Q: The target is the ribosomal maturation protein DarP from Oceanospirillaceae, possibly just one domain of it: MTDQIQEDYEEFEEGPSKSQIKREMKALQEMGAKLLTLNADQVKQLPLSDEMLAAIDESRRIRSHEAQRRHLQYIGKVMRREDTEAIAERIALFDTTSEAYNRQFHMLEHWRDRLIAEGDDVLNALVEEKPETDRQMMRQLIRTAQKELKNEKPPAAARKIFRSLREIFGL

The starting design is a 67-residue minibinder: MATRADYERAEGVLSYLREQLKKGADPEKLYEILDKAKAAVPDEVRDHYTPEFLEVDDLIDALEEAQ

This is the structural model for those sequences.
Amino acid sequence: MTDQIQEDYEEFEEGPSKSQIKREMKALQEMGAKLLTLNADQVKQLPLSDEMLAAIDESRRIRSHEAQRRHLQYIGKVMRREDTEAIAERIALFDTTSEAYNRQFHMLEHWRDRLIAEGDDVLNALVEEKPETDRQMMRQLIRTAQKELKNEKPPAAARKIFRSLREIFGL
Amino acid sequence: MATRADYERAEGVLSYLREQLKKGADPEKLYEILDKAKAAVPDEVRDHYTPEFLEVDDLIDALEEAQ
């Protein structure tokens, strides 16, 4: 009896087929939206048709929110003819690389913020880890950044601290 | 959740900054625009454009050094 009822639902249920079509179209539109966030070098690495490349390029010229939505629907339709599995694989590689890259720069932002907040103790820790650090220059930048923060001035010294950290860590 | 408009805003500001750099605009004003752009976008968008934001930051620094 359970098997009979299950077969009846599968034969007469509109929802699974309609729901599956809706999910597939949403997934295609989401992949299309992801393509629009990629830079030119990333786009060149994808196995995209000429029609998709033109659609991506046209997207950059559309200003209105409503036109952008309609264009994304068009991109979703073009995506149905693309090698979506190959595209998804490449996008996943971009995301993994991007996450690793950003972790490194967030670490530097954390160093900068700690240097400004705590001063000499953190500078001593930095020099221990990276002996090539110019201690005197960094100490002067830290003091200037602290004054800029207190006086609500543009964070010029904080920017220089971050640049120095990038050089020290080879980033 | 970040939107396509957020990504396009970031792209537009980066393009604008690159054009202003070619014209030799005031480095301090360019830093201000860059900092405001980074603050205005969601973290996801900021992370996505980290290489481009850093490149523009470096170009502004080079312009400032040349003055």

What does the site look like?

A: It is mostly helical. The target offers an aromatic patch at Tyr101 and Phe105, polar groups at Thr37, Asn102 and His106, and a positive cluster of Arg159, Arg163 and Arg166. The binder meets these mainly with its third helix. Every structure and binding outcome here is computed rather than measured.

Q: Does the binder mutation His48→Asn compromise recognition of the target?

A: Yes, predicted recognition suffers. His48, on helix 3, rests against target Thr37 and hydrogen-bonds to its backbone. The variant has no reliable pose; the shorter asparagine may be unable to do both jobs.

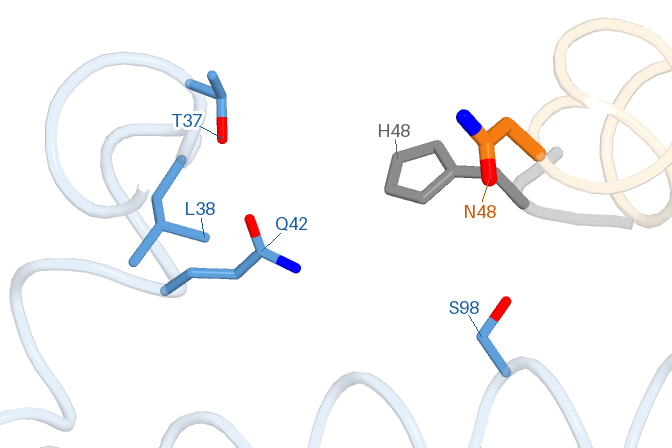
His48→Asn near target Thr37 and Leu38, with the old side chain gray, the new one orange and target residues blue. In every panel, a dashed line is a polar contact in that particular model; a bond that most other predictions lack is treated as absent in the text.

Q: Which way does Leu54→Met shift affinity?

A: Neither way; affinity is likely unchanged. Leu54, on helix 3, lies against target Phe105 and Arg166. Methionine keeps both and reaches Phe162, but the extra contact brings no evident gain, so leucine stays.

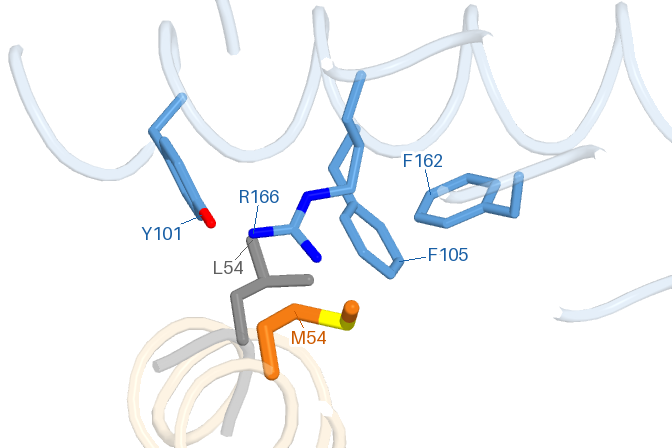
Leu54→Met beside target Phe105, Phe162 and Arg166.

Q: Tell me if Glu8→Leu, Tyr31→Gln, Thr50→Gln and Asp61→Glu together compromise binding.

A: They do, in the prediction. Originally Glu8 grazes target Gln68, Tyr31 leans on Arg159, Thr50 touches the aromatic patch and bonds to Asn102, and Asp61 pairs with Arg163. The new pose is uncertain, and no single mutation can be blamed.

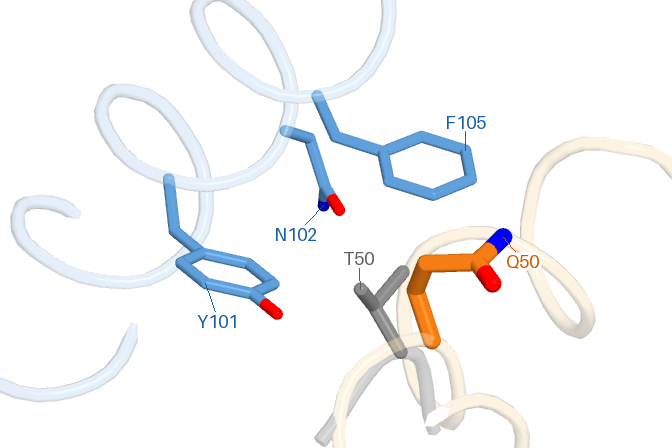
Thr50→Gln near target Tyr101, Asn102 and Phe105.

Q: Is the design with Arg4→Ser, Tyr31→Leu, Asp47→Ser and Leu54→Val an improvement or a regression?

A: A large predicted regression, with no dependable placement. Among the contacts at stake are binder Arg4's hydrogen bond to target Gln68 and binder Asp47's bonds to Asn102 and His106. All the replacements are smaller, but their effects can't be separated. The starting sequence remains the working design.

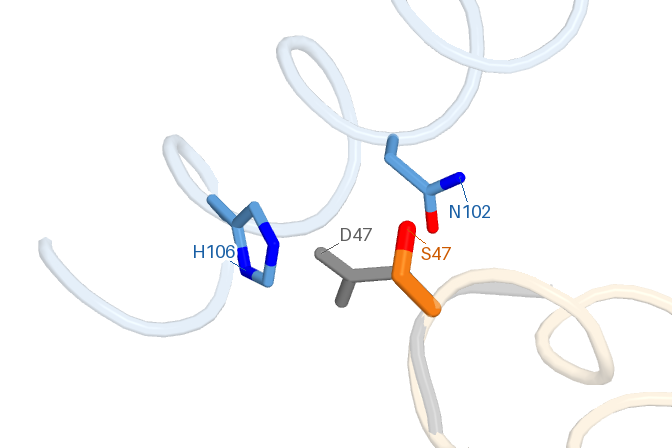
Asp47→Ser near target Asn102 and His106, with the variant laid onto the earlier pose.

Q: Does Asp61→Glu alone weaken or strengthen the grip?

A: It strengthens the modelled grip. Either acid, on helix 3, packs against target Arg163 and forms a salt bridge with it. Nearby, binder Asp57 gains a bridge to Arg159 while Asp58 loses its bridge to Arg163. Glutamate's extra reach may let the acids spread more comfortably across the arginines. Glu61 enters the working design.

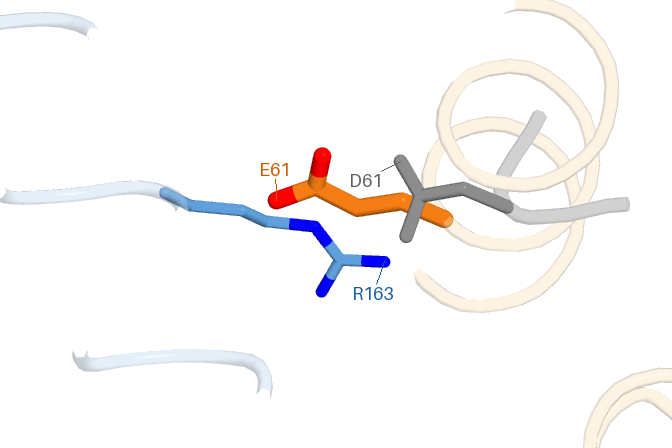
Asp61→Glu beside target Arg163.

Q: Does Glu8→Arg compromise recognition?

A: No, predicted recognition is unaffected. Glu8, on helix 1, has no lasting contact, and arginine only brushes target Arg63 and Gln68. Binder Asp57 loses its bridge to Arg159 without apparent cost. The mutation is set aside.

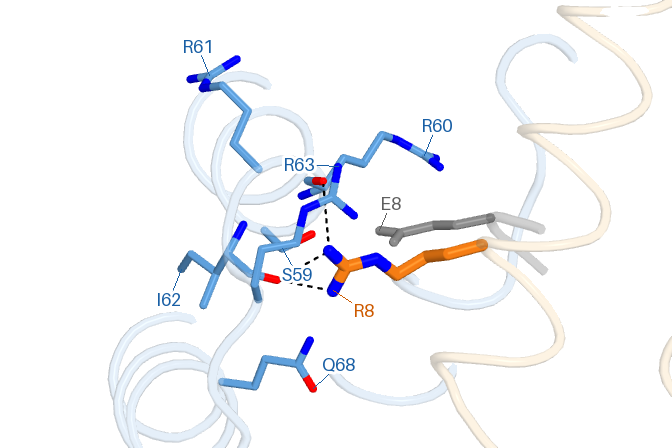
Glu8→Arg near target Arg63 and Gln68.

Q: In which direction does Asp35→Ile move affinity?

A: Downward; affinity likely drops sharply. Asp35, on helix 2, forms a salt bridge with target Arg159, and with isoleucine no convincing pose emerges. A hydrocarbon side chain cannot balance that charge, which probably explains the loss.

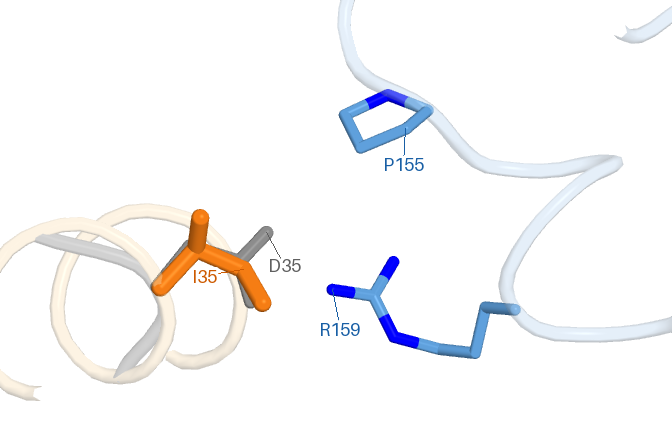
Asp35→Ile near target Pro155 and Arg159, with the variant laid onto the earlier pose.

Q: Tell me if Tyr31→Leu by itself compromises binding.

A: Yes, predicted binding falls a long way. In the working design Tyr31, on helix 2, packs against target Arg159 and hydrogen-bonds to Arg163. Leucine keeps the packing but has neither the hydroxyl nor the flat ring, so greasy contact alone seems insufficient.

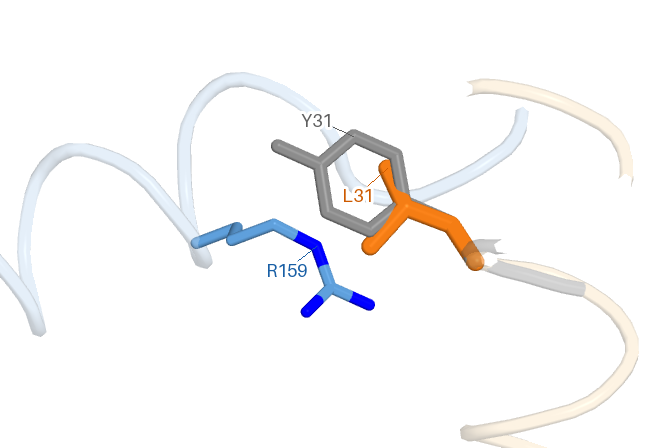
Tyr31→Leu beside target Arg159, with the old binder laid onto the new pose.

Q: Do Arg4→Gly, Tyr7→Phe, Tyr31→Glu and Glu61→Val together improve on the working design or fall behind it?

A: They fall far behind in the prediction, leaving the pose unresolved. On helix 1, Arg4 and Tyr7 had rested on target Leu36 and Thr37. Losing Tyr31's ring and Glu61's charge beside the target's arginines could well matter, though neither is isolated here.

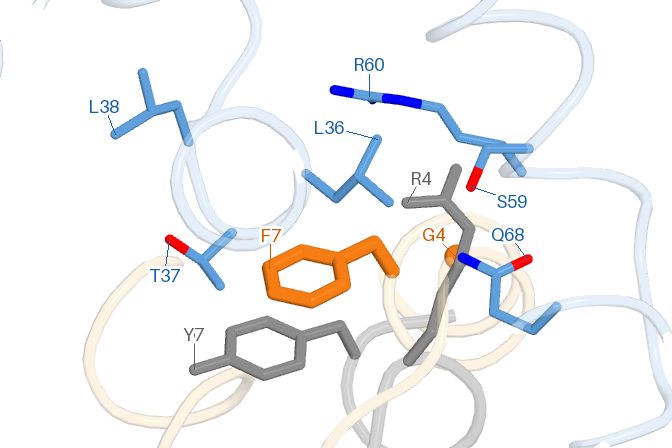
Arg4→Gly and Tyr7→Phe near target Leu36, Thr37 and Gln68.

Q: Does Asp43→Gln loosen or tighten the grip?

A: Neither; the computed grip is essentially unchanged. Asp43, on helix 3, makes no regular contact, and glutamine just skims target His106. Binder Arg46 gains a salt bridge to target Glu109, to no clear benefit. The working design keeps Asp43.

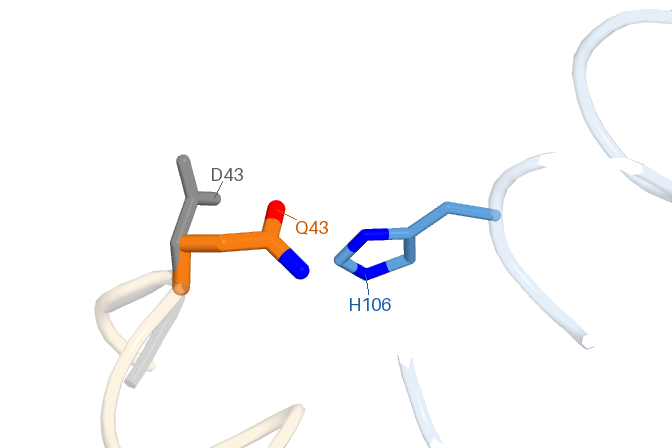
Asp43→Gln near target His106.

Q: Does Glu61→Thr impair recognition?

A: Yes, it is expected to. Threonine still touches target Arg163, but a neutral hydrogen bond replaces the salt bridge. Binder Tyr31 also loses its bond to Arg163, and Asp35 and Asp57 lose their bridges to Arg159. A new contact between binder Glu28 and target Pro154 doesn't compensate. The long acid seems to support the surrounding network.

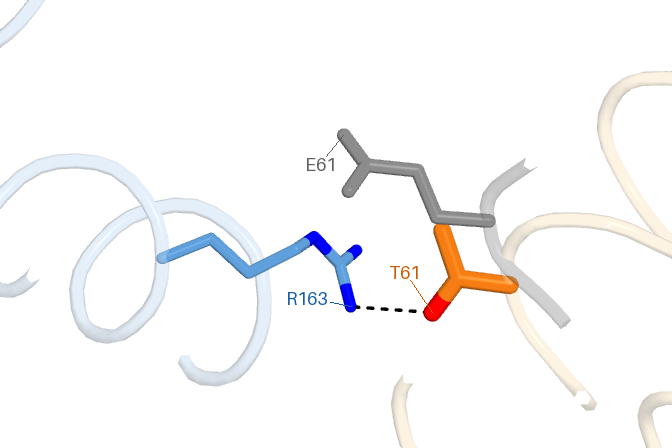
Glu61→Thr beside target Arg163.

Q: Where does affinity go with Tyr7→Leu, Glu28→Lys, Leu54→Arg and Glu61→Asp?

A: Steeply down, by prediction, and the binder finds no settled position. Previously Tyr7 met target Thr37, Glu28 grazed Pro154, Leu54 met Phe105 and Glu61 paired with Arg163. Added positive charge near the target's arginines may be repelled, but the shorter acid at 61 could contribute too.

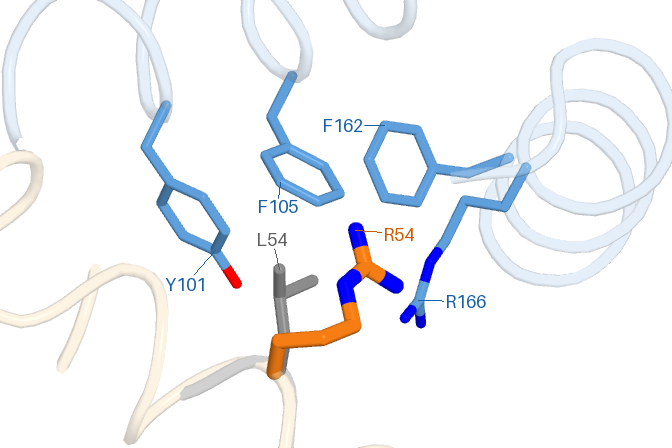
Leu54→Arg near target Phe105 and Arg166, with the variant laid onto the earlier pose.

Q: Tell me if Glu8→Arg, Asp43→Gln, Glu52→Lys and Leu54→Val together compromise binding.

A: They don't; they strengthen predicted binding. Positions 8 and 52 have no persistent contact before or after, Gln43 skims target His106, and valine sits on Phe105 as leucine did. Binder Thr50 even loses its hydrogen bond to Asn102, so the contacts don't explain the gain. All four mutations carry forward.

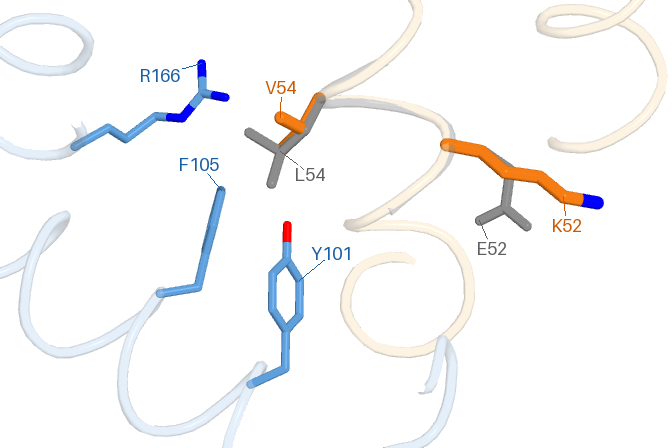
Leu54→Val and Glu52→Lys near target Tyr101, Phe105 and Arg166, with the old binder laid onto the new pose.

Q: Is the reversal Val54→Leu an improvement or a regression?

A: A predicted regression, which shows that valine contributes in this background. Both residues touch target Phe105, but with leucine, binder Asp57 loses a backbone hydrogen bond with Arg163. The compact valine may let helix 3 sit more snugly, and it stays.

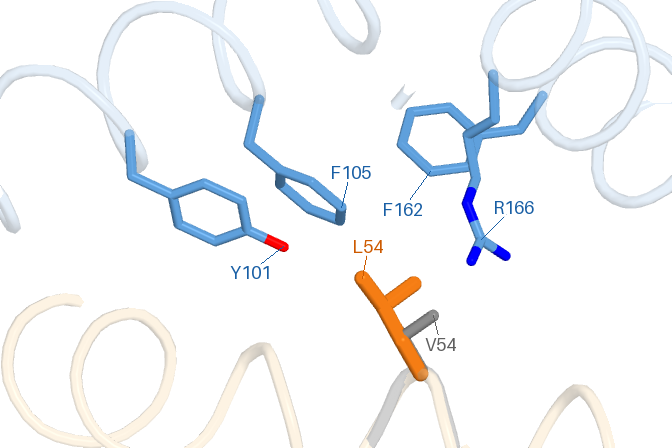
Val54→Leu near target Phe105 and Phe162, with the old binder laid onto the new pose.

Q: Does Tyr31→Asn weaken or strengthen the grip?

A: It weakens the modelled grip. Asparagine keeps the packing on target Arg159 and the hydrogen bond to Arg163, but the binder shifts. Its Asp57 loses the Arg159 bridge and the backbone bond with Arg163, while its Arg4 and Arg46 pick up target Gln68 and Glu109. Tyrosine's size and shape probably matter as well as its hydrogen bond.

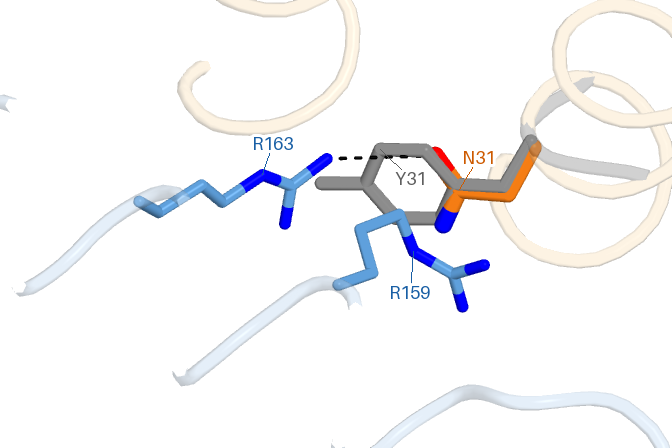
Tyr31→Asn beside target Arg159 and Arg163, with the old binder laid onto the new pose.

Q: Does Thr50→Asn compromise recognition?

A: No, predicted recognition improves. Thr50, on helix 3, now only packs against target Tyr101 and Phe105. Asparagine gives up Tyr101, keeps Phe105 and restores a hydrogen bond to Asn102, plausibly because amides pair well. Binder His48 also regains its bond to the Thr37 backbone, and Asp57 packs against Arg159. Asn50 joins the working design.

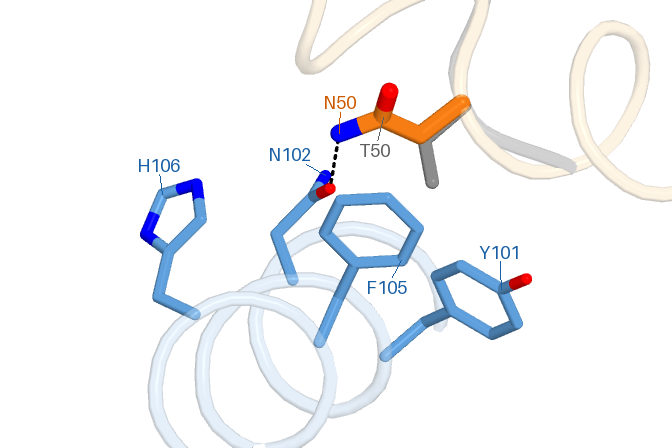
Thr50→Asn near target Tyr101, Asn102 and Phe105, with the old binder laid onto the new pose.

Q: Which way do Lys29→Thr, His48→Gln, Asn50→Thr and Glu61→Asp shift affinity?

A: Downward; affinity likely drops greatly. Position 29 stays clear of the target. Gln48 merely grazes target Lys34 and Thr37, without histidine's backbone bond, and Thr50 trades the Asn102 bond for Tyr101 packing. Asp61 still pairs with Arg163, but the pose moves and binder Asp35 and Asp57 lose their Arg159 bridges. The set undoes two earlier gains, though each mutation's share is unknown.

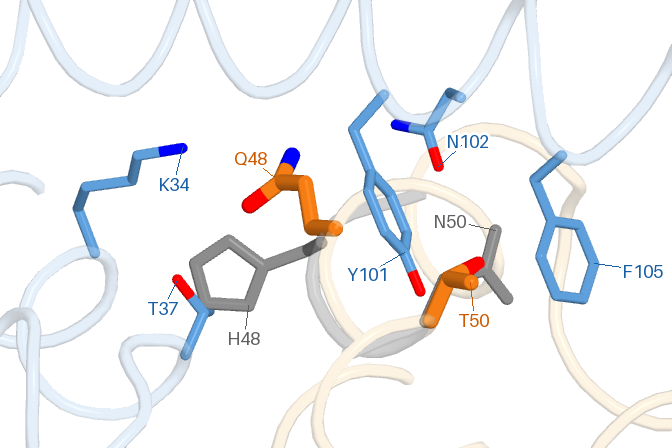
Asn50→Thr and His48→Gln near target Thr37, Asn102 and Phe105, with the old binder laid onto the new pose.

Q: Which design is best overall?

A: The one carrying Glu8→Arg, Asp43→Gln, Thr50→Asn, Glu52→Lys, Leu54→Val and Asp61→Glu: MATRADYRRAEGVLSYLREQLKKGADPEKLYEILDKAKAAVPQEVRDHYNPKFVEVDDLIEALEEAQ

It is predicted to bind far better than the start, with a confidently modelled interface. In that model binder Lys52 forms a salt bridge with target Asp41, although its contribution is never tested alone.

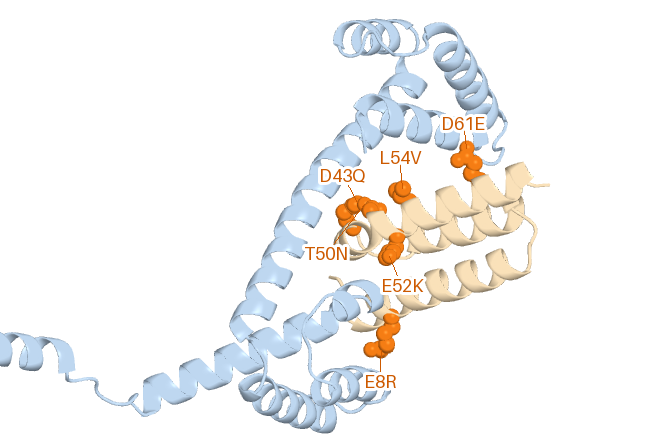
The final complex, with the target pale blue, the binder pale orange and side chains that differ from the start as orange spheres.

Q: What does this target want from a binder?

A: The predictions favor acids facing its arginines: binder Asp35 and Asp57 at Arg159, Asp57 and the longer Glu61 at Arg163, and Asp58 at Arg166. Beside them, binder position 31 does best as tyrosine, which offers both a broad ring and a hydrogen bond.

At the target's aromatic patch, they favor a compact Val54 against Phe105, with Pro51 against Tyr101. Polar partners complete the interface: binder Asn50 for Asn102, Asp47 for Asn102 and His106, and His48 for the Thr37 backbone. Binder positions 8 and 43 appear tolerant.

They disfavor removing the charge at 35 or 61, shrinking Tyr31 or replacing His48. Added contacts, like those of Met54, need not help, and a mutation that keeps its own contacts can still cost its neighbors theirs.